# Substitutions in a nanobody against a Streptomycetaceae NUDIX domain-containing protein

The target was a NUDIX domain-containing protein from Streptomycetaceae.

Target sequence: MSKPWMPREEFVKTLPRALHGCGVLLFDPVGRLLLLHDSYSESRAAQGWPQRWWAPGGLLDAGEAPVDGARRELLEETGLRMDGPLVPIGVDFLPPAEGWPPVTTYFFCGGALTWQQVESITLSEEHDDHQFRQLSEWEDPLSSTMHGRLTALVAAHATGRQVILHCGRPM

Starting nanobody, numbered sequentially along the chain: EVQLVESGGGLVQPGRSLTLSCAASGSISSRRLMGWYRQAPGKQRELVAAIHSTSTEYADSVKGRFTISRDNAKNSIYLQMNSLRPEDTALYYCARLHFYDLLNDYWGQGTQVTVSS

A model of the two together, with the target as the first chain:
């Protein structure tokens, strides 16, 4: 069946929508993974929800390339100015939920920080703590989905591959 | 610790307007995905409106009647509700959403909106 013709702006409104985000994996010189603690207090944490630890990152601005968003979010959230390469390591797809369109998140690895860079971390108001832990030591503070996501991304980086995830799980 | 506090609810007649406010006790980045949810008795909570930067989205049931907006200087978001209907009756929550997990990670106590003659 043929599709009815319509003006471009009307046609574009019929196309699927997605939110796009970015995240950056960084390590200290001894290989411990950096996560940031979200400043927002919540009643769900009092009800036994996991702590809110996240890799530096956020949603992309309109027209922003994922690597540019990753550098911007990193600088905004940690004060770190990463001039070196951010290596793409994977993409995670979250299906639509609770009236939201799907979310596609692009993950990069910035490698190991120097100790000077670790010491220079300055958090924005959005985060009230940061920690470096071995990935296995992140298991208890994180949901199984978030820990699985990070495990798959770290493994992809270690093997020089890139991974596509669905809800944090390899396809 | 950042807290979200809703206000502006009340009892109104059908066809009238209300403005809900959500004030944060700390800075809200314009890059945070913020929104309004509502829950009527015996119903599941549903997304009403959301804002990220300057982009907005609305549930079909409120399009054209409700407008979400942000005032960064006051660390606040608003929901202008026009042409209110009895089916808009609900407890309205302001929420901050995290894109890694689309479940809201914080809701306030909510503000009641009741639309009846």
């Amino acid at each position: 069946m043929s599709k009815p013709w319509m003006p471009r702006e009307e046609f574009v409104k019929t196309l699927p929508r997605a939110l796009h985000g970015c995240g950056v994996l960084l390590f200290d010189p001894v290989g411990r993974l950096l996560l940031l603690h979200d400043s927002y207090s919540e009643s769900r944490a009092a009800q036994g929800w996991p702590q809110r630890w996240w890799a530096p990152g956020g949603l992309l601005d309109a027209g922003e390339a994922p690597v540019d968003g990753a550098r911007r979010e990193l600088l905004e959230e940690t004060g770190l100015r990463m001039d070196g390469p951010l290596v793409p390591i994977g993409v995670d797809f979250l299906p639509p939920a609770e009236g939201w369109p799907p979310v596609t998140t692009y993950f990069f690895c910035g490698g190991a920080l120097t100790w000077q860079q670790v010491e220079s971390i300055t958090l924005s108001e959005e985060h009230d703590d940061h920690q470096f832990r071995q990935l296995s030591e992140w298991e208890d503070p994180l949901s199984s989905t978030m820990h699985g996501r990070l495990t798959a991304l770290v493994a992809a980086h270690a093997t020089g591959r890139q991974v596509i995830l669905h809800c944090g799980r390899p396809m | 610790e950042v807290q979200l506090v809703e206000s502006g609810g009340g009892l109104v007649q059908p066809g009238r307007s209300l403005t809900l406010s959500c004030a944060a006790s700390g800075s809200i980045s314009s890059r945070r995905l913020m929104g309004w949810y509502r829950q009527a008795p015996g119903k599941q909570r549903e997304l009403v409106a959301a804002i990220h930067s300057t982009s907005t989205e609305y549930a079909d049931s409120v399009k054209g009647r409700f407008t979400i907006s942000r005032d960064n200087a006051k660390n606040s978001i608003y929901l202008q509700m026009n042409s209110l209907r009895p089916e808009d009756t609900a407890l309205y929550y302001c929420a901050r959403l995290h894109f890694y997990d689309l479940l809201n990670d914080y809701w306030g106590q909510g503000t009641q909106v009741t639309v009846s003659s």

All structures and binding effects described here were computed, not measured.

## S27M

The binding prediction for S27M was no change. In CDR1, S27 had rested against target E125 and formed a backbone hydrogen bond with it. Methionine kept the packing without the bond, and the starting design remained the incumbent.

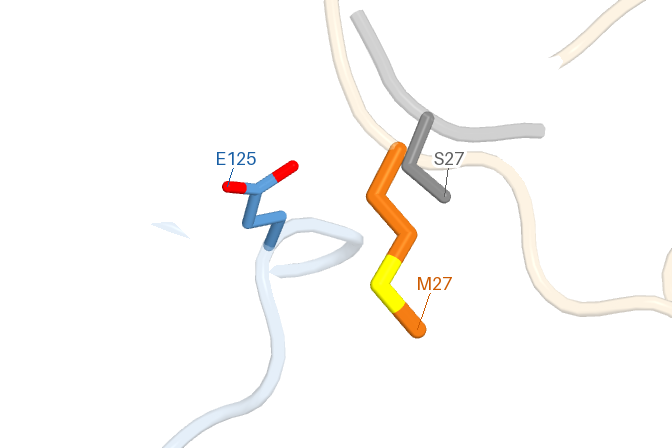
S27M beside target E125, with the old side chain in gray, the new one in orange and the target in blue. Throughout, dashed lines are the polar contacts of just the one model drawn; the text counts only contacts that most of the models share.

## S29N

For S29N, the modelled effect on binding was neutral. Asparagine preserved this CDR1 position's packing and backbone hydrogen bond with target E126 and added a further hydrogen bond to it. That bond may only have compensated for lost hydration, and the substitution was not retained.

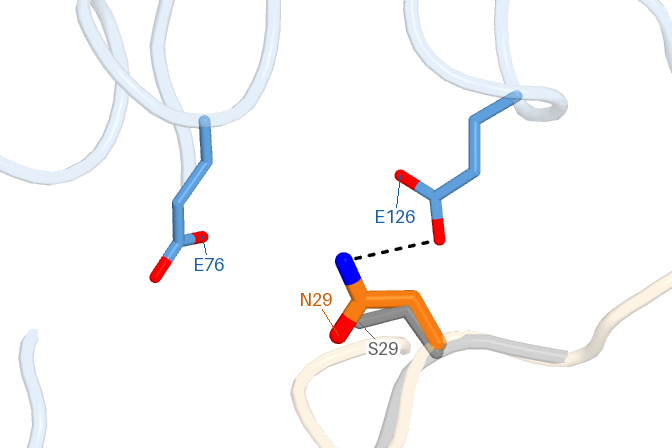
S29N with target E76 and E126.

## L102I

Carrying L102I, the modelled complex appeared as stable as the incumbent's. In CDR3, L102 had lain against target W100 and V103, whereas isoleucine reached only W100; binder Y106 also left target S41. Neither lost contact seemed essential, and leucine stayed.

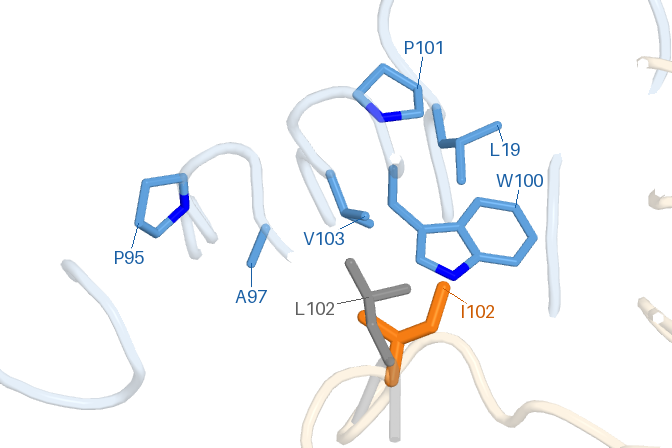
L102I among target residues including L19, W100 and V103.

## H98N

After H98N, predicted affinity held. Asparagine took over this CDR3 histidine's packing against target W54, suggesting that the ring was dispensable. Elsewhere, binder S27 lost its packing with target E125, as did binder L102 with target W100 and V103. The incumbent was unchanged.

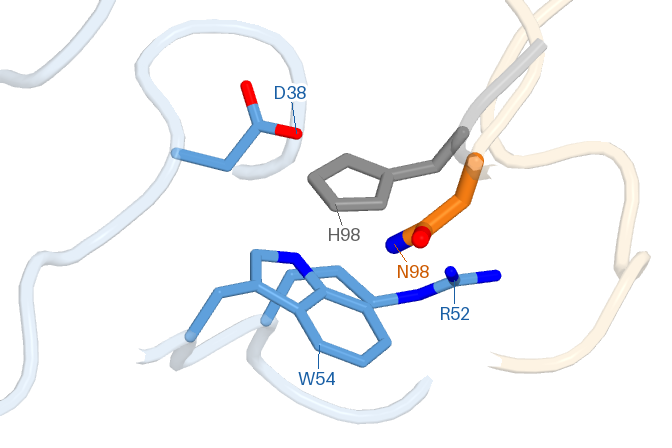
H98N with target D38, R52 and W54.

## F99Y

F99Y appeared to have no effect on predicted binding. F99, in CDR3, had nestled against target G21, G57, G58, L59 and T105. Tyrosine hydrogen-bonded to the target backbone at C22, G57 and G58 but gave up G21 and T105. The polar gains may have balanced the lost packing, and phenylalanine was kept.

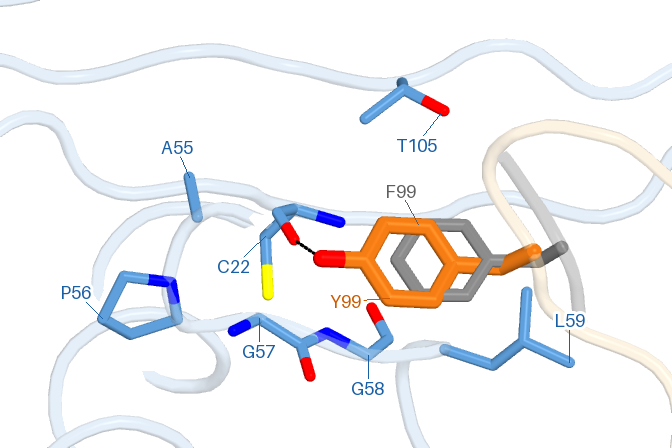
F99Y with target residues including C22, G57, G58, L59 and T105.

## F99E

The outcome of F99E was a predicted loss of binding. Whereas phenylalanine had covered the target's glycine-rich strand surface, this design could not be placed reliably, so its contacts were unknown. Exchanging an aromatic ring for a carboxylate plausibly sacrificed packing and introduced a charge that was costly to bury. The substitution was discarded.

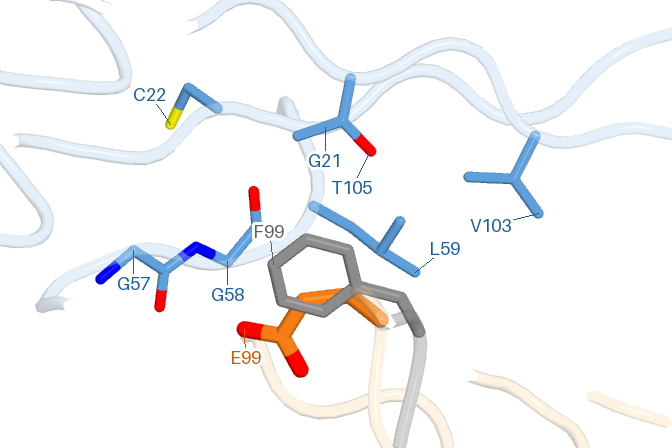
F99E with target residues including G21, G57, G58, L59 and T105.

## Y100L

The binding prediction for Y100L was a large gain. In CDR3, Y100 had packed against target W54 and F107 and hydrogen-bonded to the backbone of target A55. Leucine forfeited that bond, kept both aromatic partners and reached target T105. A compact nonpolar side chain may have fitted this largely hydrophobic site better than a long phenolic one.

The surrounding interface also shifted, so the benefit need not have been purely local. Binder R96 gained a salt bridge with target E126, and binder Y106 met target R44. Backbone hydrogen bonds from binder V2 to target S39 and from binder S27 to target E125 disappeared, along with the contact between binder L102 and target V103. This design became the incumbent.

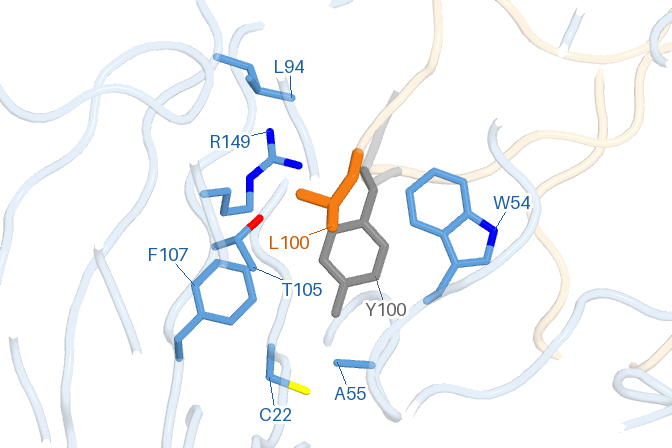
Y100L with target residues including W54, A55, T105 and F107.

## E57L

For E57L, the modelled effect on binding was favorable. E57, in CDR2, had made no persistent contact with the target. Leucine settled against target W100, joining binder L33, L47, A50 and L97 around the indole, while binder F99 lost contact with target G57. Fuller hydrophobic enclosure of the tryptophan probably accounted for the gain, and E57L was carried forward with Y100L.

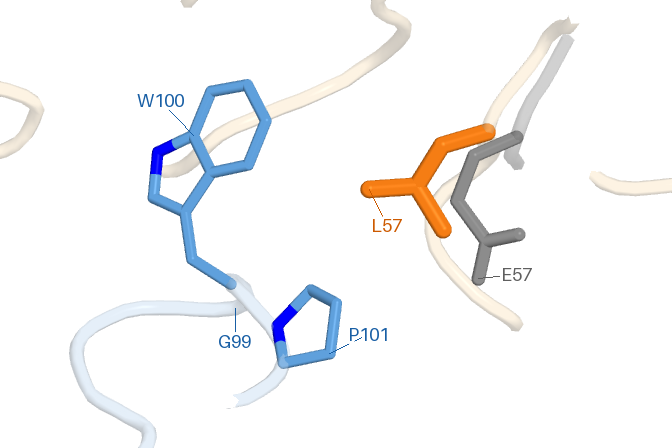
E57L with target G99, W100 and P101.

## D105P

Carrying D105P, the modelled complex appeared more stable than the incumbent's. D105, in CDR3, had only grazed target W49, whereas proline formed a backbone hydrogen bond with it. Binder D101 also gained a salt bridge with target R44, binder W107 met target Q47, and binder F99 recovered target G57.

Proline restricts the backbone and may have held the loop in a shape suited to these contacts. It also removed a negative charge that had lain near target D38 in the starting design. D105P joined E57L and Y100L in the incumbent.

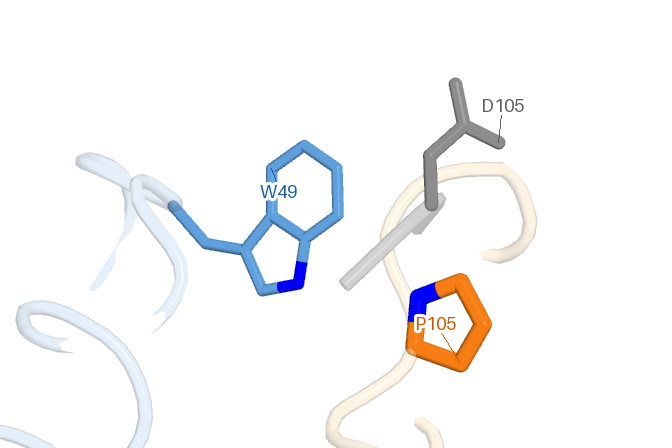
D105P beside target W49, with the previous binder superimposed on the new pose.

## H52Y

Following H52Y, computed affinity held. In CDR2, H52 had leaned on target L59. Tyrosine kept that contact, extended to target L60, and hydrogen-bonded to target D61 and the L59 backbone. The contacts did not explain why this brought no benefit, and histidine remained.

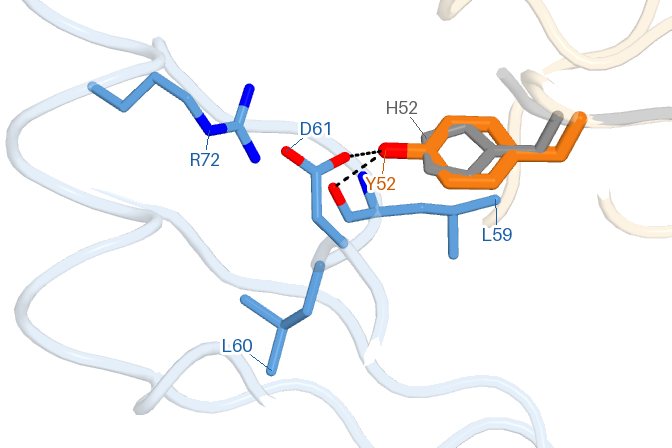
H52Y with target L59, L60, D61 and R72.

## N104I

N104I appeared to leave predicted binding unaltered. Both residues at this CDR3 position packed against target W49 and made a backbone hydrogen bond to target R44, so the side-chain amide was probably unnecessary. Binder F99 lost its contact with target G57, and the substitution was not adopted.

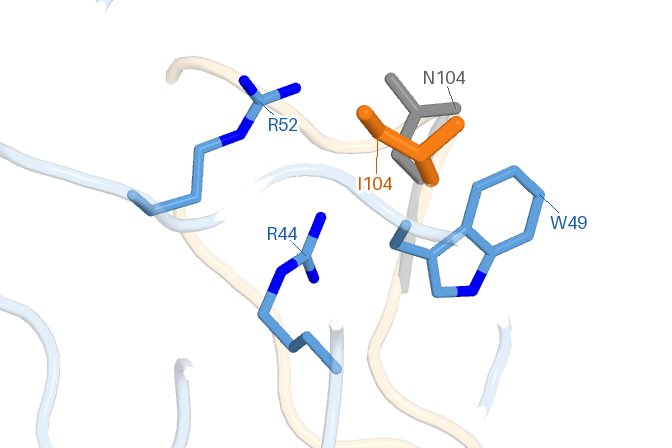
N104I with target R44, W49 and R52.

## F99Y with E57L, Y100L and D105P

The outcome of F99Y in this background was no real change in predicted binding. This time tyrosine preserved all of phenylalanine's packing and hydrogen-bonded to the target backbone at C22 and G58. Binder L100 regained target F107, a contact that had lapsed, while binder L4 left target Y40. Taken together, the tyrosine designs suggested that the ring mattered and the hydroxyl added little. The incumbent kept F99.

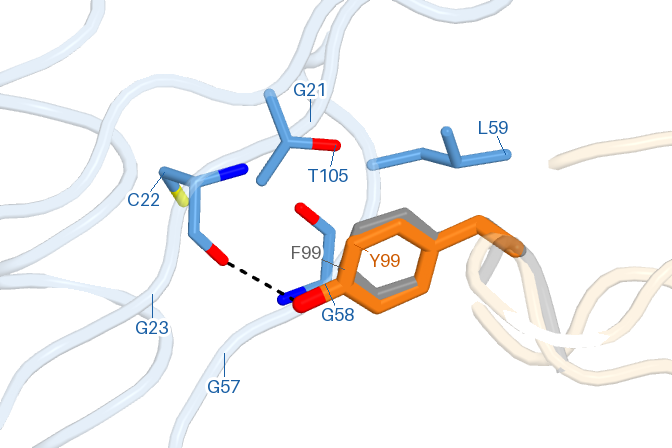
F99Y with target residues including G21, C22, G57, G58, L59 and T105.

## L97F

The binding prediction for L97F was no change. Leucine and phenylalanine both lay against target W100 from this CDR3 position, apparently providing comparable nonpolar cover. Binder R45 gained a salt bridge with target E98, and binder R32 stopped packing against target E126. Leucine was retained.

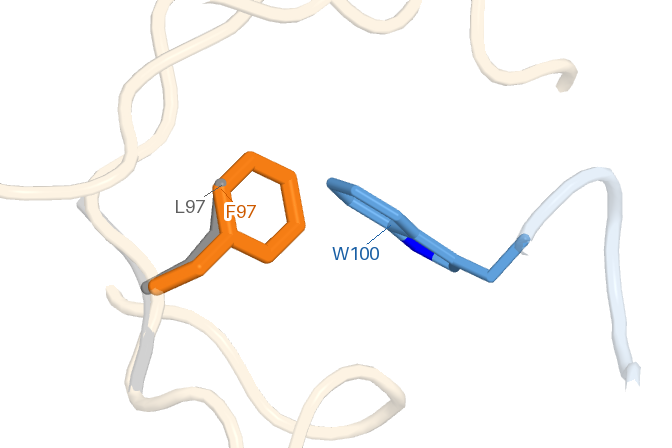
L97F beside target W100.

## H52V

For H52V, the computed effect on binding was neutral. Valine touched target L59, as histidine and tyrosine had. This CDR2 position therefore seemed tolerant of differences in size and polarity, and the incumbent stood.

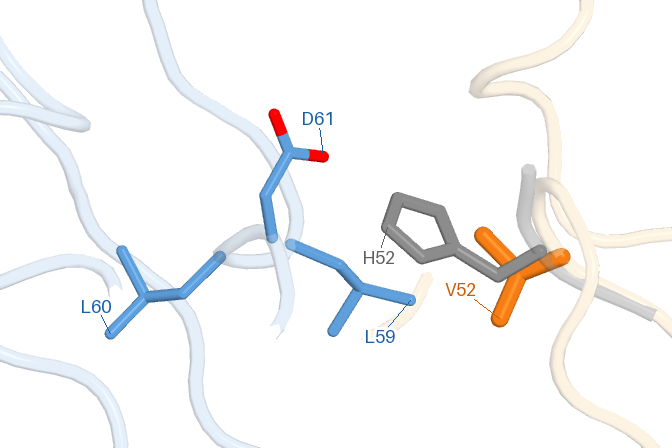
H52V with target L59, L60 and D61.

## Y106F

Carrying Y106F, the predicted complex appeared as stable as the incumbent's. Either ring at the end of CDR3 packed against target Y40, S43, R44 and Q47, implying little role for the hydroxyl. Binder L4 lost contact with target Y40, and the substitution was not carried forward.

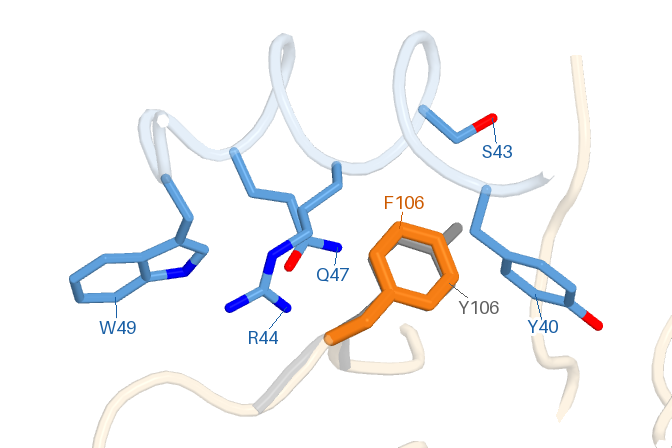
Y106F with target Y40, S43, R44, Q47 and W49.

## L102G

As a result of L102G, predicted affinity decreased. The CDR3 leucine had covered part of target W100, whereas glycine merely brushed target L94. Binder L103 moved from target A97 and E98 onto W100, evidently without making up the deficit. Since isoleucine had been tolerated earlier, the loss probably reflected missing hydrophobic bulk, greater loop flexibility or both. The incumbent kept L102.

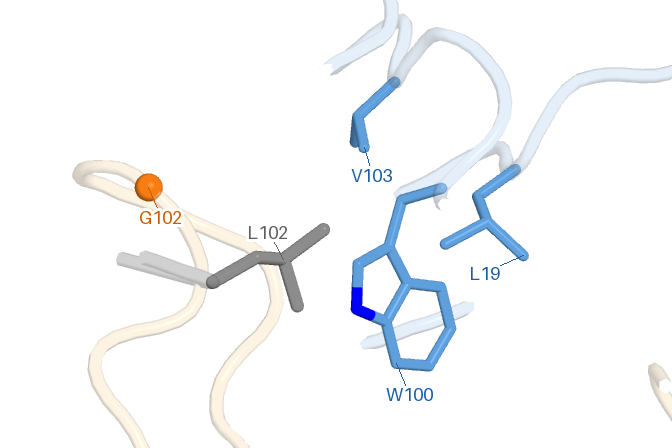
L102G with target L19, W100 and V103.

## The final design

The best design overall combined E57L, Y100L and D105P, and its predicted binding was far better than that of the starting nanobody.

Final sequence: EVQLVESGGGLVQPGRSLTLSCAASGSISSRRLMGWYRQAPGKQRELVAAIHSTSTLYADSVKGRFTISRDNAKNSIYLQMNSLRPEDTALYYCARLHFLDLLNPYWGQGTQVTVSS

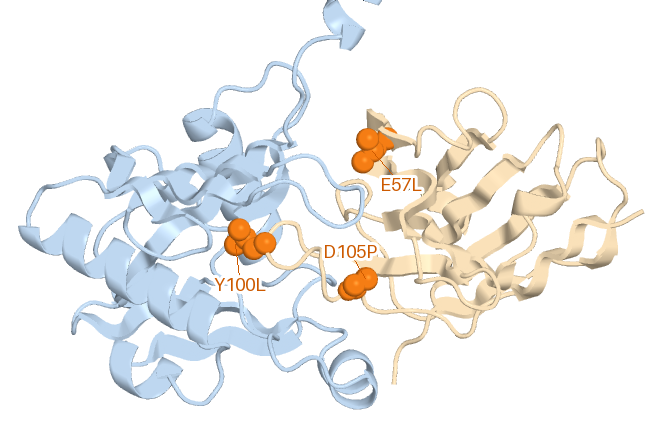
The whole final complex, with the target in pale blue, the binder in pale orange and the side chains introduced by E57L, Y100L and D105P as orange spheres.

## What the target wanted from a binder

The predictions favored nonpolar cover in two regions. Target W100 was best enclosed by binder leucines at 33, 47, 57, 97 and 102, together with A50 and a hydrogen bond from Y37; phenylalanine at 97 and isoleucine at 102 served about equally well. The target surface around W54, G57 to L59 and T105 suited an aromatic ring at binder position 99, with leucine strongly preferred to tyrosine at 100.

Further along CDR3, the predictions favored proline over aspartate at 105, beside target W49, and accepted either tyrosine or phenylalanine at 106. Salt bridges linked binder R31 to target D61 and E76, binder R32 to target E126, binder R96 to target D38 and E126, and binder D101 to target R44, although no substitution tested them directly.

The choices to avoid, by these predictions, were glutamate at binder positions 57 and 99, tyrosine at 100, glycine at 102 and aspartate at 105. Extra hydrogen bonds from positions 29, 52 and 99 brought no computed advantage, which pointed to hydrophobic fit and CDR3 shape as the more rewarding properties to refine.